Client: The target is an organic hydroperoxide resistance transcriptional regulator from Rhodobacterales, with this sequence: MTQAPDPSAPLPGAAATEPDAPLAATEALLCFNLYAASHAFIRLYAPYLERLSLTYPQFLVLLLLHEKDGQGVGEIGRALSMETNTLSPLLKRMQGAGLLDRVRSQADERRVEIRLTEVGRTRATEAAEVPGCIARDGGMTEERYHQSLATLRALRREIAETEARAQSRVEGDQR

The starting binder is this nanobody: QVQLQESGGGLVQPGGSLRLSCAASGTISRFYAMGWYRQAPGKERELVASISASGNTHYAESVEGRFTISRDNVKNTLYLQMNSLKPEDTAMYYCRDMLFDSWGQGTQVTVSS

Predicted starting complex, target first:
Amino acid sequence: MTQAPDPSAPLPGAAATEPDAPLAATEALLCFNLYAASHAFIRLYAPYLERLSLTYPQFLVLLLLHEKDGQGVGEIGRALSMETNTLSPLLKRMQGAGLLDRVRSQADERRVEIRLTEVGRTRATEAAEVPGCIARDGGMTEERYHQSLATLRALRREIAETEARAQSRVEGDQR
Amino acid sequence: QVQLQESGGGLVQPGGSLRLSCAASGTISRFYAMGWYRQAPGKERELVASISASGNTHYAESVEGRFTISRDNVKNTLYLQMNSLKPEDTAMYYCRDMLFDSWGQGTQVTVSS
């Protein structure tokens, strides 16, 4: 039985799912959507990281060292976009938890390398499995993952270039 | 989607050797960790060995010194060299892409007693 369309009724289906205007001004802002998406993504990790007794930043440090152990504090900070004053207390807490040590480089005694302990190596291996659990639960395809990653990496480059230009102007003005 | 296909399993005497291979189709797999897992009858699947994209390895205590994980990022292939095999190593062996949680179909390793 087919029903004739009511000329005053809204179109079925798709129109009910597309709002005509943002519900809030922040929904139009790229900065807010990045903020909200980042926090939502990190919350997805929370149950897995709680079982490992890790915070999200500690998890990221373990992933870096799992990929390549013996990195300097500067290398880790650049990889995580963290300033030294944020990263150093984080590393001290992880050292206190027995996950890593600070080791003076044999090649350069001024360089301090961050190395996993045996407990830390095991924890880092466990941490390396966590992204797969999120992907399994979330159902994101490899293609969608690549597209999203490429977009985010390009945006991060653009923001970093903008920051560098702004800093150069500030330093130039202070001379 | 990442596609994984294991090969190289079989029947072997205790003390023998096998080399497992896993061909991976996804490009991002070569930039993240991969692993070999095994499941014996009536037991849970367990990690045997893992390897990072740059070659850092981790082994279960039960296989350390006997098994060697390696990868060829040009061929996008993961390997497990298994030496000094024991009856306790009898299991279905699975390759895993840890970023997308993709698994192969498995290859049977049977160490006869």

How does it sit?

Consultant: All structures and binding effects here are computed, and none is an experimental finding. Numbering runs sequentially along each chain, not by an antibody scheme. The site is mostly helical. The binder's CDR1 reaches target E142, Y145, H146 and A128, while CDR2 meets H66, E67, R121 and T125. CDR3 lies along target E129, G132, R136, E142 and Y145. Binder R96 forms a salt bridge with target E129, which also accepts a hydrogen bond from the binder's framework Y37.

Client: Each swap is in the binder, made on the current lead, the best design so far. S54 hydrogen-bonds to target E67 through backbone and side chain. In what direction, if any, would S54R move binding?

Consultant: Predicted binding stays about where it is, so the start remains the lead. The arginine keeps a backbone hydrogen bond to target E67 and rests against E67 and K68. That contact may be offset by lost hydrogen bonds and the like charge of K68.

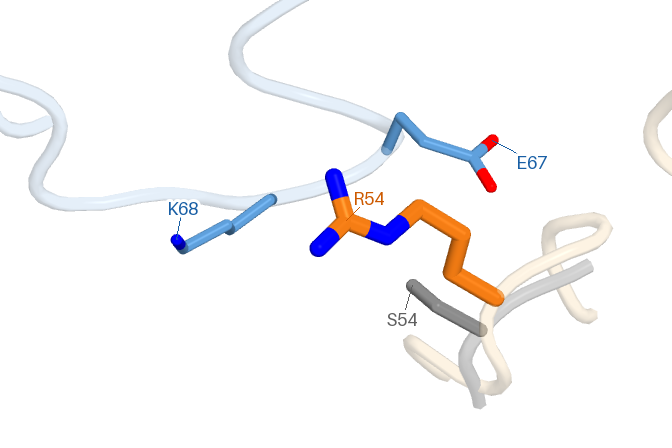
S54R beside target E67 and K68, with the old side chain gray, the new one orange and target residues blue. The close-ups each come from a single predicted structure, whose polar contacts are dashed; a bond that most other predictions lack is treated as absent in the text.

Client: H58 rests on target T125. M98 lies against target E129 and shares a backbone hydrogen bond with G132. Would H58Y with M98F compromise the hold?

Consultant: Unlikely; the predicted hold tightens, and this mutant becomes the current lead. Y58 contacts target H66 and R121, while F98 keeps methionine's contacts and adds A128. The larger rings may cover more surface, but neither swap can take the credit alone.

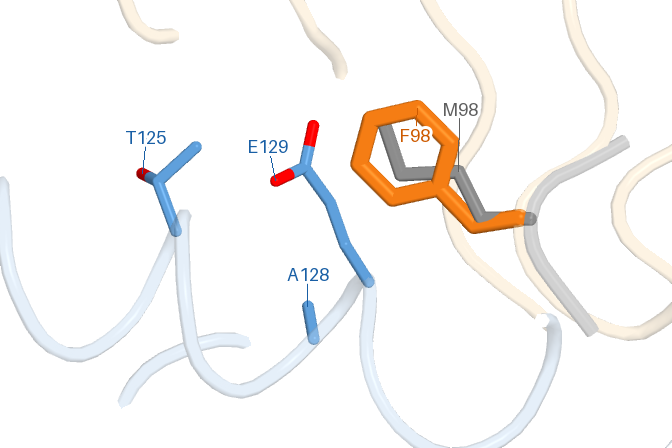
M98F with target T125, A128 and E129.

Client: L99 sits against target Y145. Could L99I boost affinity?

Consultant: No, predicted binding falls sharply, and the binder has no reliable placement. Isoleucine is just as hydrophobic but branches closer to the backbone, so shape probably matters here.

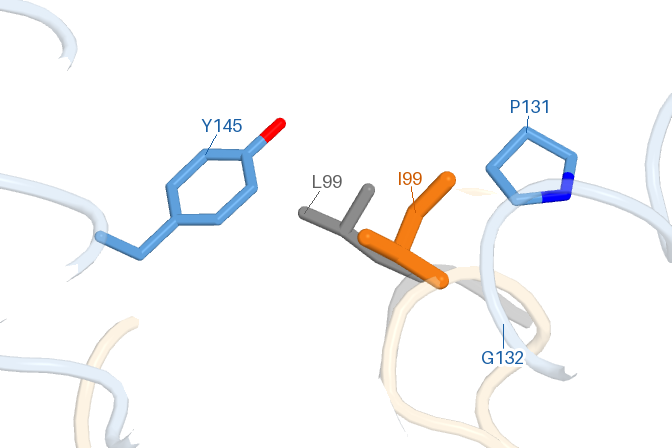
L99I overlaid on the lead's pose, near target P131, G132 and Y145.

Client: A53 hydrogen-bonds to target E67 through its backbone. Tell me if A53S compromises binding.

Consultant: It doesn't; it strengthens predicted binding and joins the current lead. The serine side chain now bonds to target E67. A small hydroxyl donor plausibly suits that carboxylate.

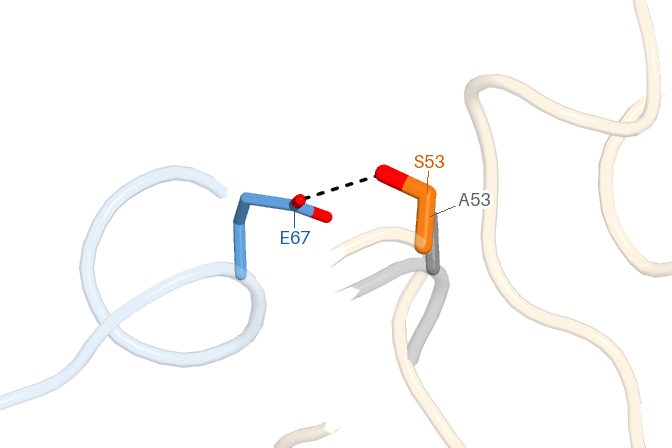
A53S beside target E67.

Client: S50 only grazes target H66 and T125. Which way would S50F move binding?

Consultant: Steeply downward in the prediction, with no trustworthy docking. There may be too little room for a ring there.

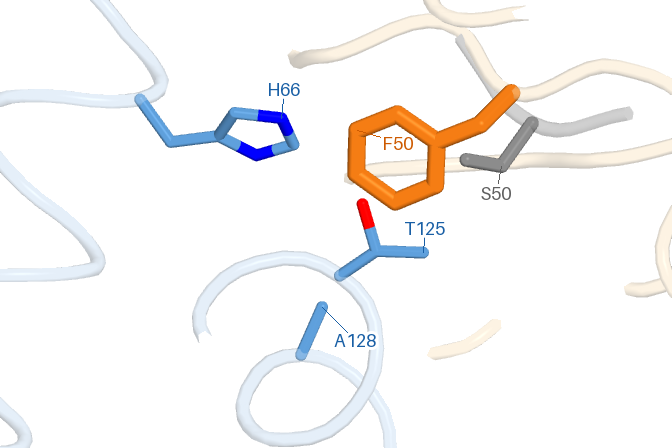
S50F with target H66, T125 and A128.

Client: G26 just brushes target E142, and F100 lies against target E142 and Y145. Would G26I with F100R loosen the hold?

Consultant: Yes, the predicted loss is large, and the complex is left uncertain. Isoleucine restricts a flexible backbone, and arginine replaces a hydrophobic ring with a charge. Either could be responsible.

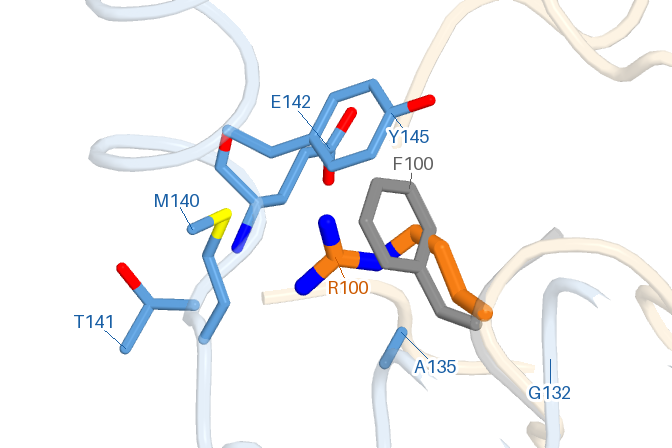
F100R overlaid on the lead's pose, near target G132, A135, E142 and Y145.

Client: Back to S50, lightly touching target H66 and T125. D101 contacts target G132 and forms a salt bridge with R136. Could S50D with D101N boost binding?

Consultant: No, it is predicted to bind far more weakly. D50 gains hydrogen bonds to target H66 and T125, while N101 stays against G132 and R136 without the salt bridge. Burying a charge at 50 may cost more than the new bonds repay, but the pair leaves the cause open.

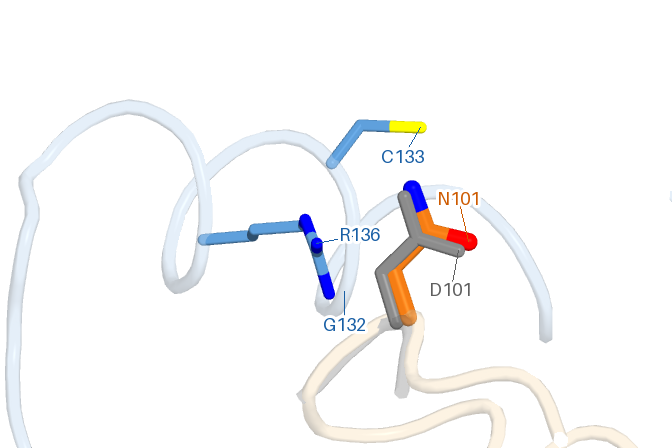
D101N with target G132, C133 and R136.

Client: The lead's S53 hydrogen-bonds to target E67. Tell me if S53L compromises binding.

Consultant: Yes, predicted binding weakens. Leucine offers target E67 only a backbone bond, as alanine did, which supports a role for the hydroxyl. Farther off, binder T27 and I28 lose backbone bonds to target E142, while binder V2 gains one.

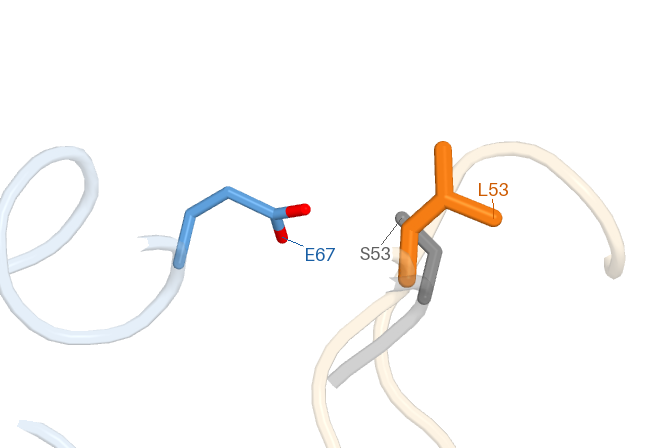
S53L beside target E67.

Client: N56 hydrogen-bonds to the backbone of target H66. In what direction would N56R move binding?

Consultant: Far downward, by prediction, and no dependable arrangement emerges. Arginine is probably too long to reproduce that bond, and it may bring positive charge near target R121.

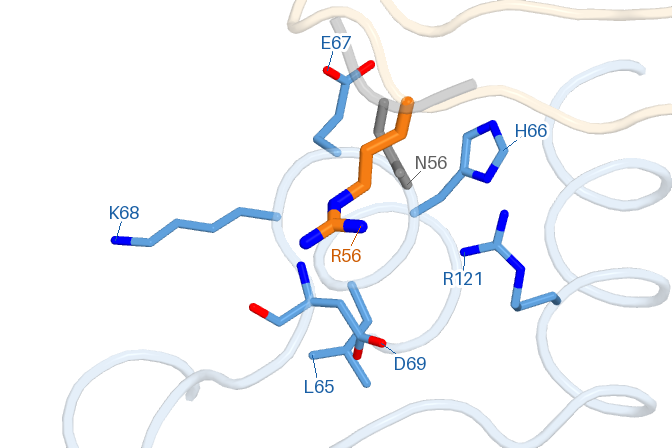
N56R with target H66, E67, K68 and R121.

Client: F98 rests on target A128 and E129, with its backbone bonded to G132. Would F98L compromise the hold?

Consultant: Unlikely; the predicted hold is about the same, and the lead keeps F98. Leucine makes the same contacts, so an aromatic ring seems unnecessary. Elsewhere, binder R96 comes close to the like-charged target R136.

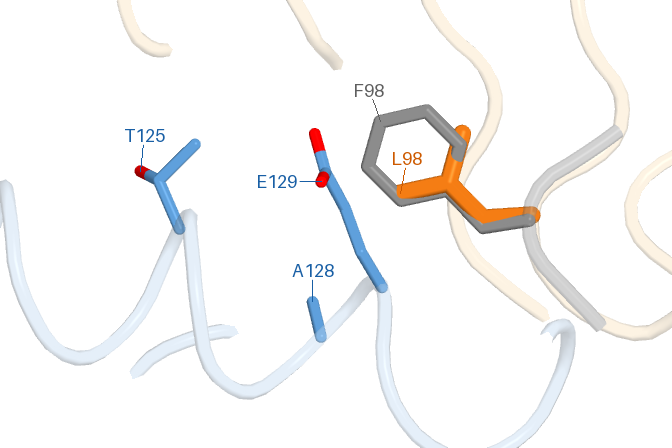
F98L with target T125, A128 and E129.

Client: In the current lead, Y58 skims target R121 and T125, and F100 lies against target E142 and Y145. Could Y58N with F100Y raise affinity?

Consultant: No, predicted affinity drops a long way, and the binder's position becomes doubtful. Losing the ring at 58 or crowding a hydroxyl in at 100 could each explain it.

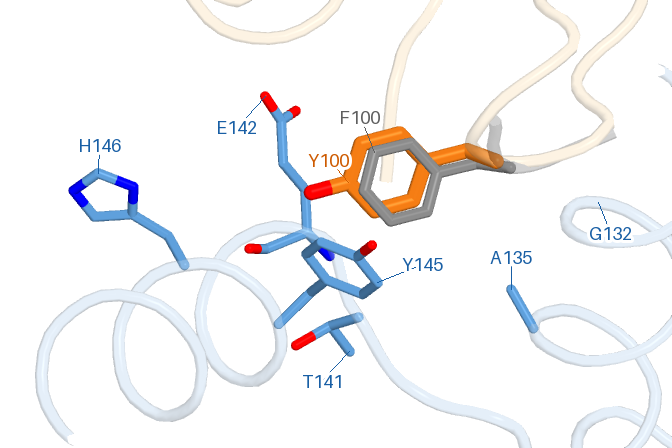
F100Y overlaid on the lead's pose, near target A135, E142, Y145 and H146.

Client: T27's backbone hydrogen-bonds to target E142, and L99 contacts target Y145. Tell me if T27V with L99F compromises binding.

Consultant: Yes, severely in the prediction, with no convincing fit. Valine could in principle keep a backbone bond, and 99 has already looked sensitive to shape. That makes me suspect the phenylalanine, though it isn't isolated.

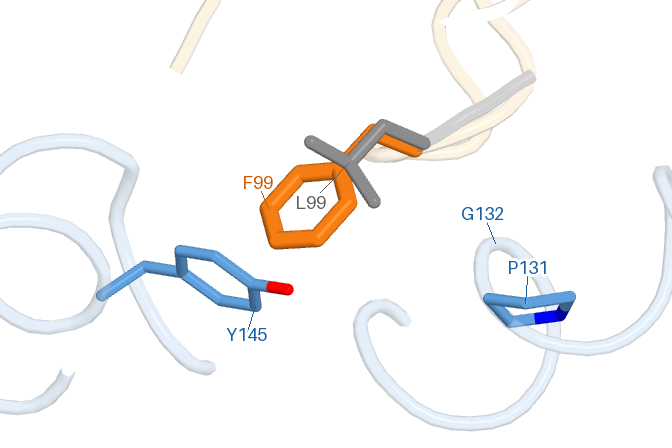
L99F overlaid on the lead's pose, near target P131, G132 and Y145.

Client: Y32 hydrogen-bonds to the backbone of target A128, and S54 to target E67. Where would Y32F with S54E take binding?

Consultant: Predicted binding goes sharply down. F32 rests on target P131, without a hydroxyl for A128. E54 touches target E67 but loses the hydrogen bonds and puts acid beside acid. Both changes plausibly hurt.

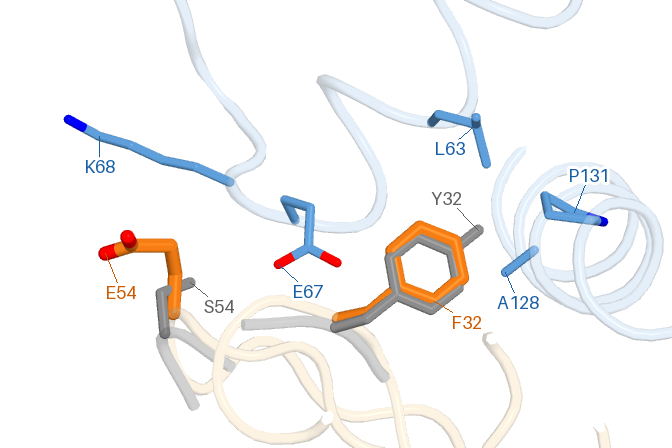
Y32F and S54E with target E67, K68, A128 and P131.

Client: Return to F98, against target A128 and E129 and backbone-bonded to G132. Would F98Y compromise the hold?

Consultant: Yes, the predicted hold is far weaker. Tyrosine makes the same contacts, so they don't explain the loss. Since leucine and phenylalanine both serve, the added hydroxyl may be buried without a partner.

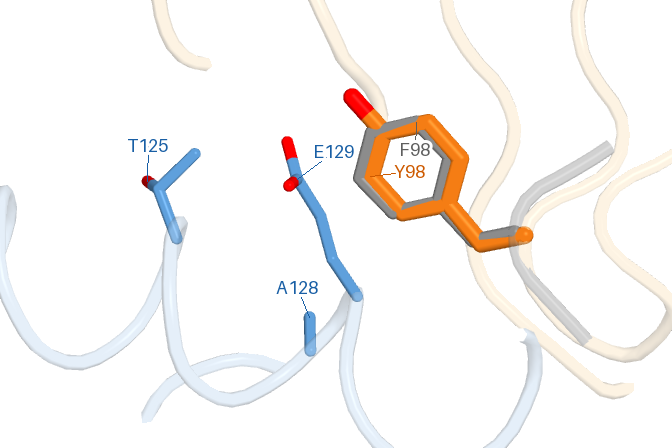
F98Y with target T125, A128 and E129.

Client: Y32 bonds to target A128's backbone, and F98 sits on target A128 and E129. Could Y32M with F98W boost binding?

Consultant: No, computed binding is much poorer, and the docking is unreliable. Methionine cannot replace the hydroxyl's bond, and tryptophan may be too bulky. Their shares can't be separated.

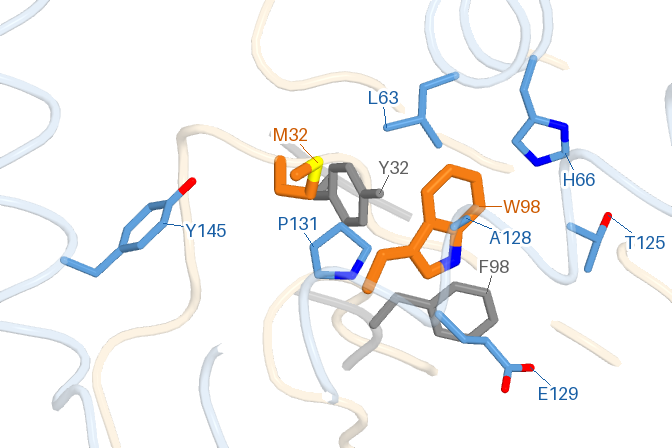
Y32M and F98W with target H66, A128, E129 and P131.

Client: G26 makes only glancing contact with target E142. Tell me if G26Y compromises binding.

Consultant: Yes, heavily by prediction, leaving no clear binding mode. So light a contact hardly explains that. CDR1 may need glycine's backbone freedom or small size, which would also fit the mutant carrying G26I.

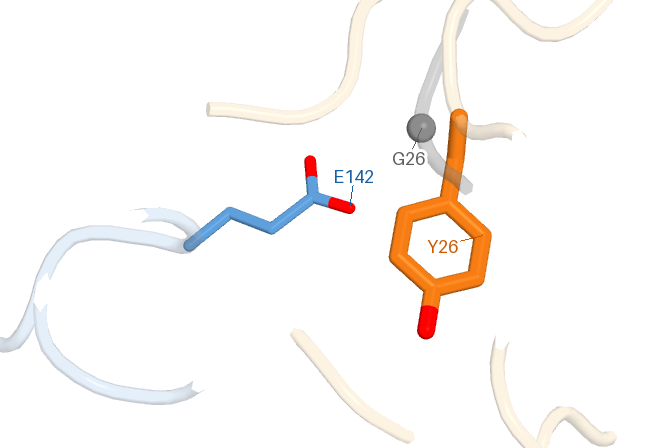
G26Y overlaid on the lead's pose, near target E142.

Client: D101 touches target G132 and is salt-bridged to R136. In what direction would D101G move binding?

Consultant: Upward in the prediction, and this mutant becomes the current lead. Glycine gives up the salt bridge and only brushes target G132, so contacts don't explain the gain. It may relieve crowding or let CDR3 settle better. Losing the bridge is therefore an unlikely sole explanation for the result of S50D with D101N.

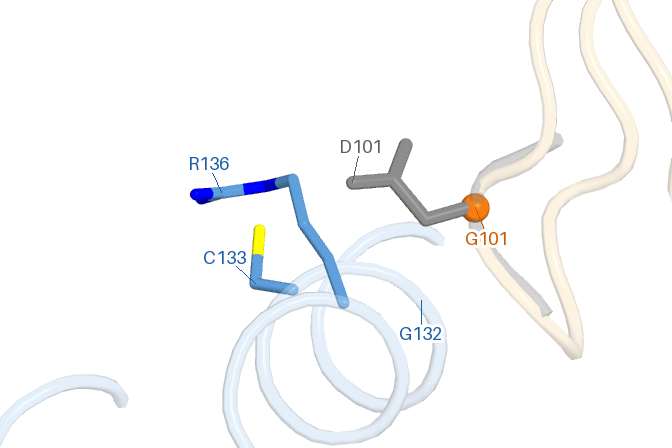
D101G with target G132, C133 and R136.

Client: S52 lies against target E67 and hydrogen-bonds to its backbone, while F100 contacts target E142 and Y145. Would S52Y with F100D compromise the hold?

Consultant: Yes, the predicted hold weakens greatly, with no credible placement. Tyrosine may crowd CDR2, and aspartate trades a ring for a negative charge near target E142. Either could do the damage.

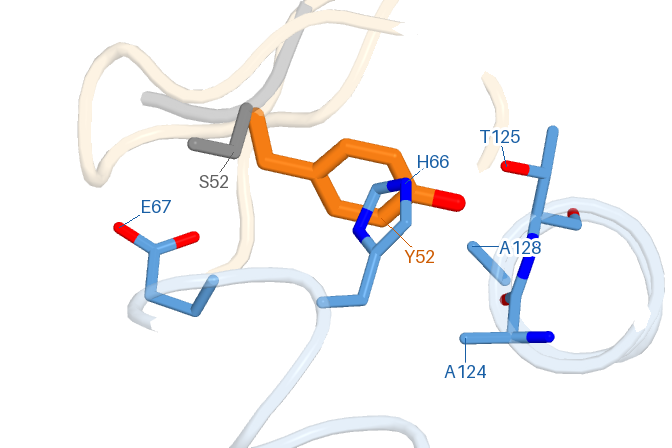
S52Y overlaid on the lead's pose, near target H66, E67, T125 and A128.

Client: Which design is best overall?

Consultant: The one carrying A53S, H58Y, M98F and D101G. Its predicted binding is far better than the start's, and its interface is modelled with confidence. Its sequence is: QVQLQESGGGLVQPGGSLRLSCAASGTISRFYAMGWYRQAPGKERELVASISSSGNTYYAESVEGRFTISRDNVKNTLYLQMNSLKPEDTAMYYCRDFLFGSWGQGTQVTVSS

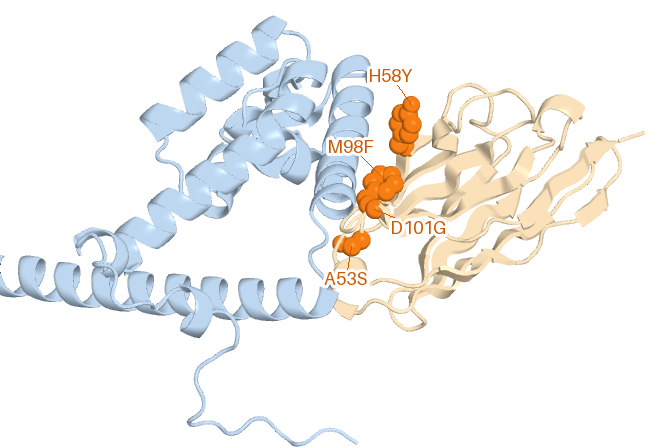
The whole final complex, with the target pale blue, the binder pale orange and side chains that differ from the start as orange spheres.

Client: So what does this target want from a binder?

Consultant: The predictions favor small hydrogen-bonding residues around target H66 and E67: serines at binder 52, 53 and 54, and asparagine at 56. Arginine is tolerated at 54 without a gain.

Along the helices, they favor fitted hydrophobic side chains: phenylalanine or leucine at binder 98 against target A128 and E129, L99 against Y145, and F100 against E142 and Y145. The best design also has binder Y58 on target T122 and T125, Y32 bonded to A128, Y37 to E129, and T27 and I28 to E142. The case for keeping Y32, Y58 and F100 rests on paired swaps.

Glycine is favored at binder 26 and 101, even at the cost of a salt bridge with target R136. The predictions argue against bulk at 26 and 50, leucine at 53, arginine at 56, tyrosine at 98 and isoleucine at 99. Less certainly, they discourage placing acids beside target E67 or E142.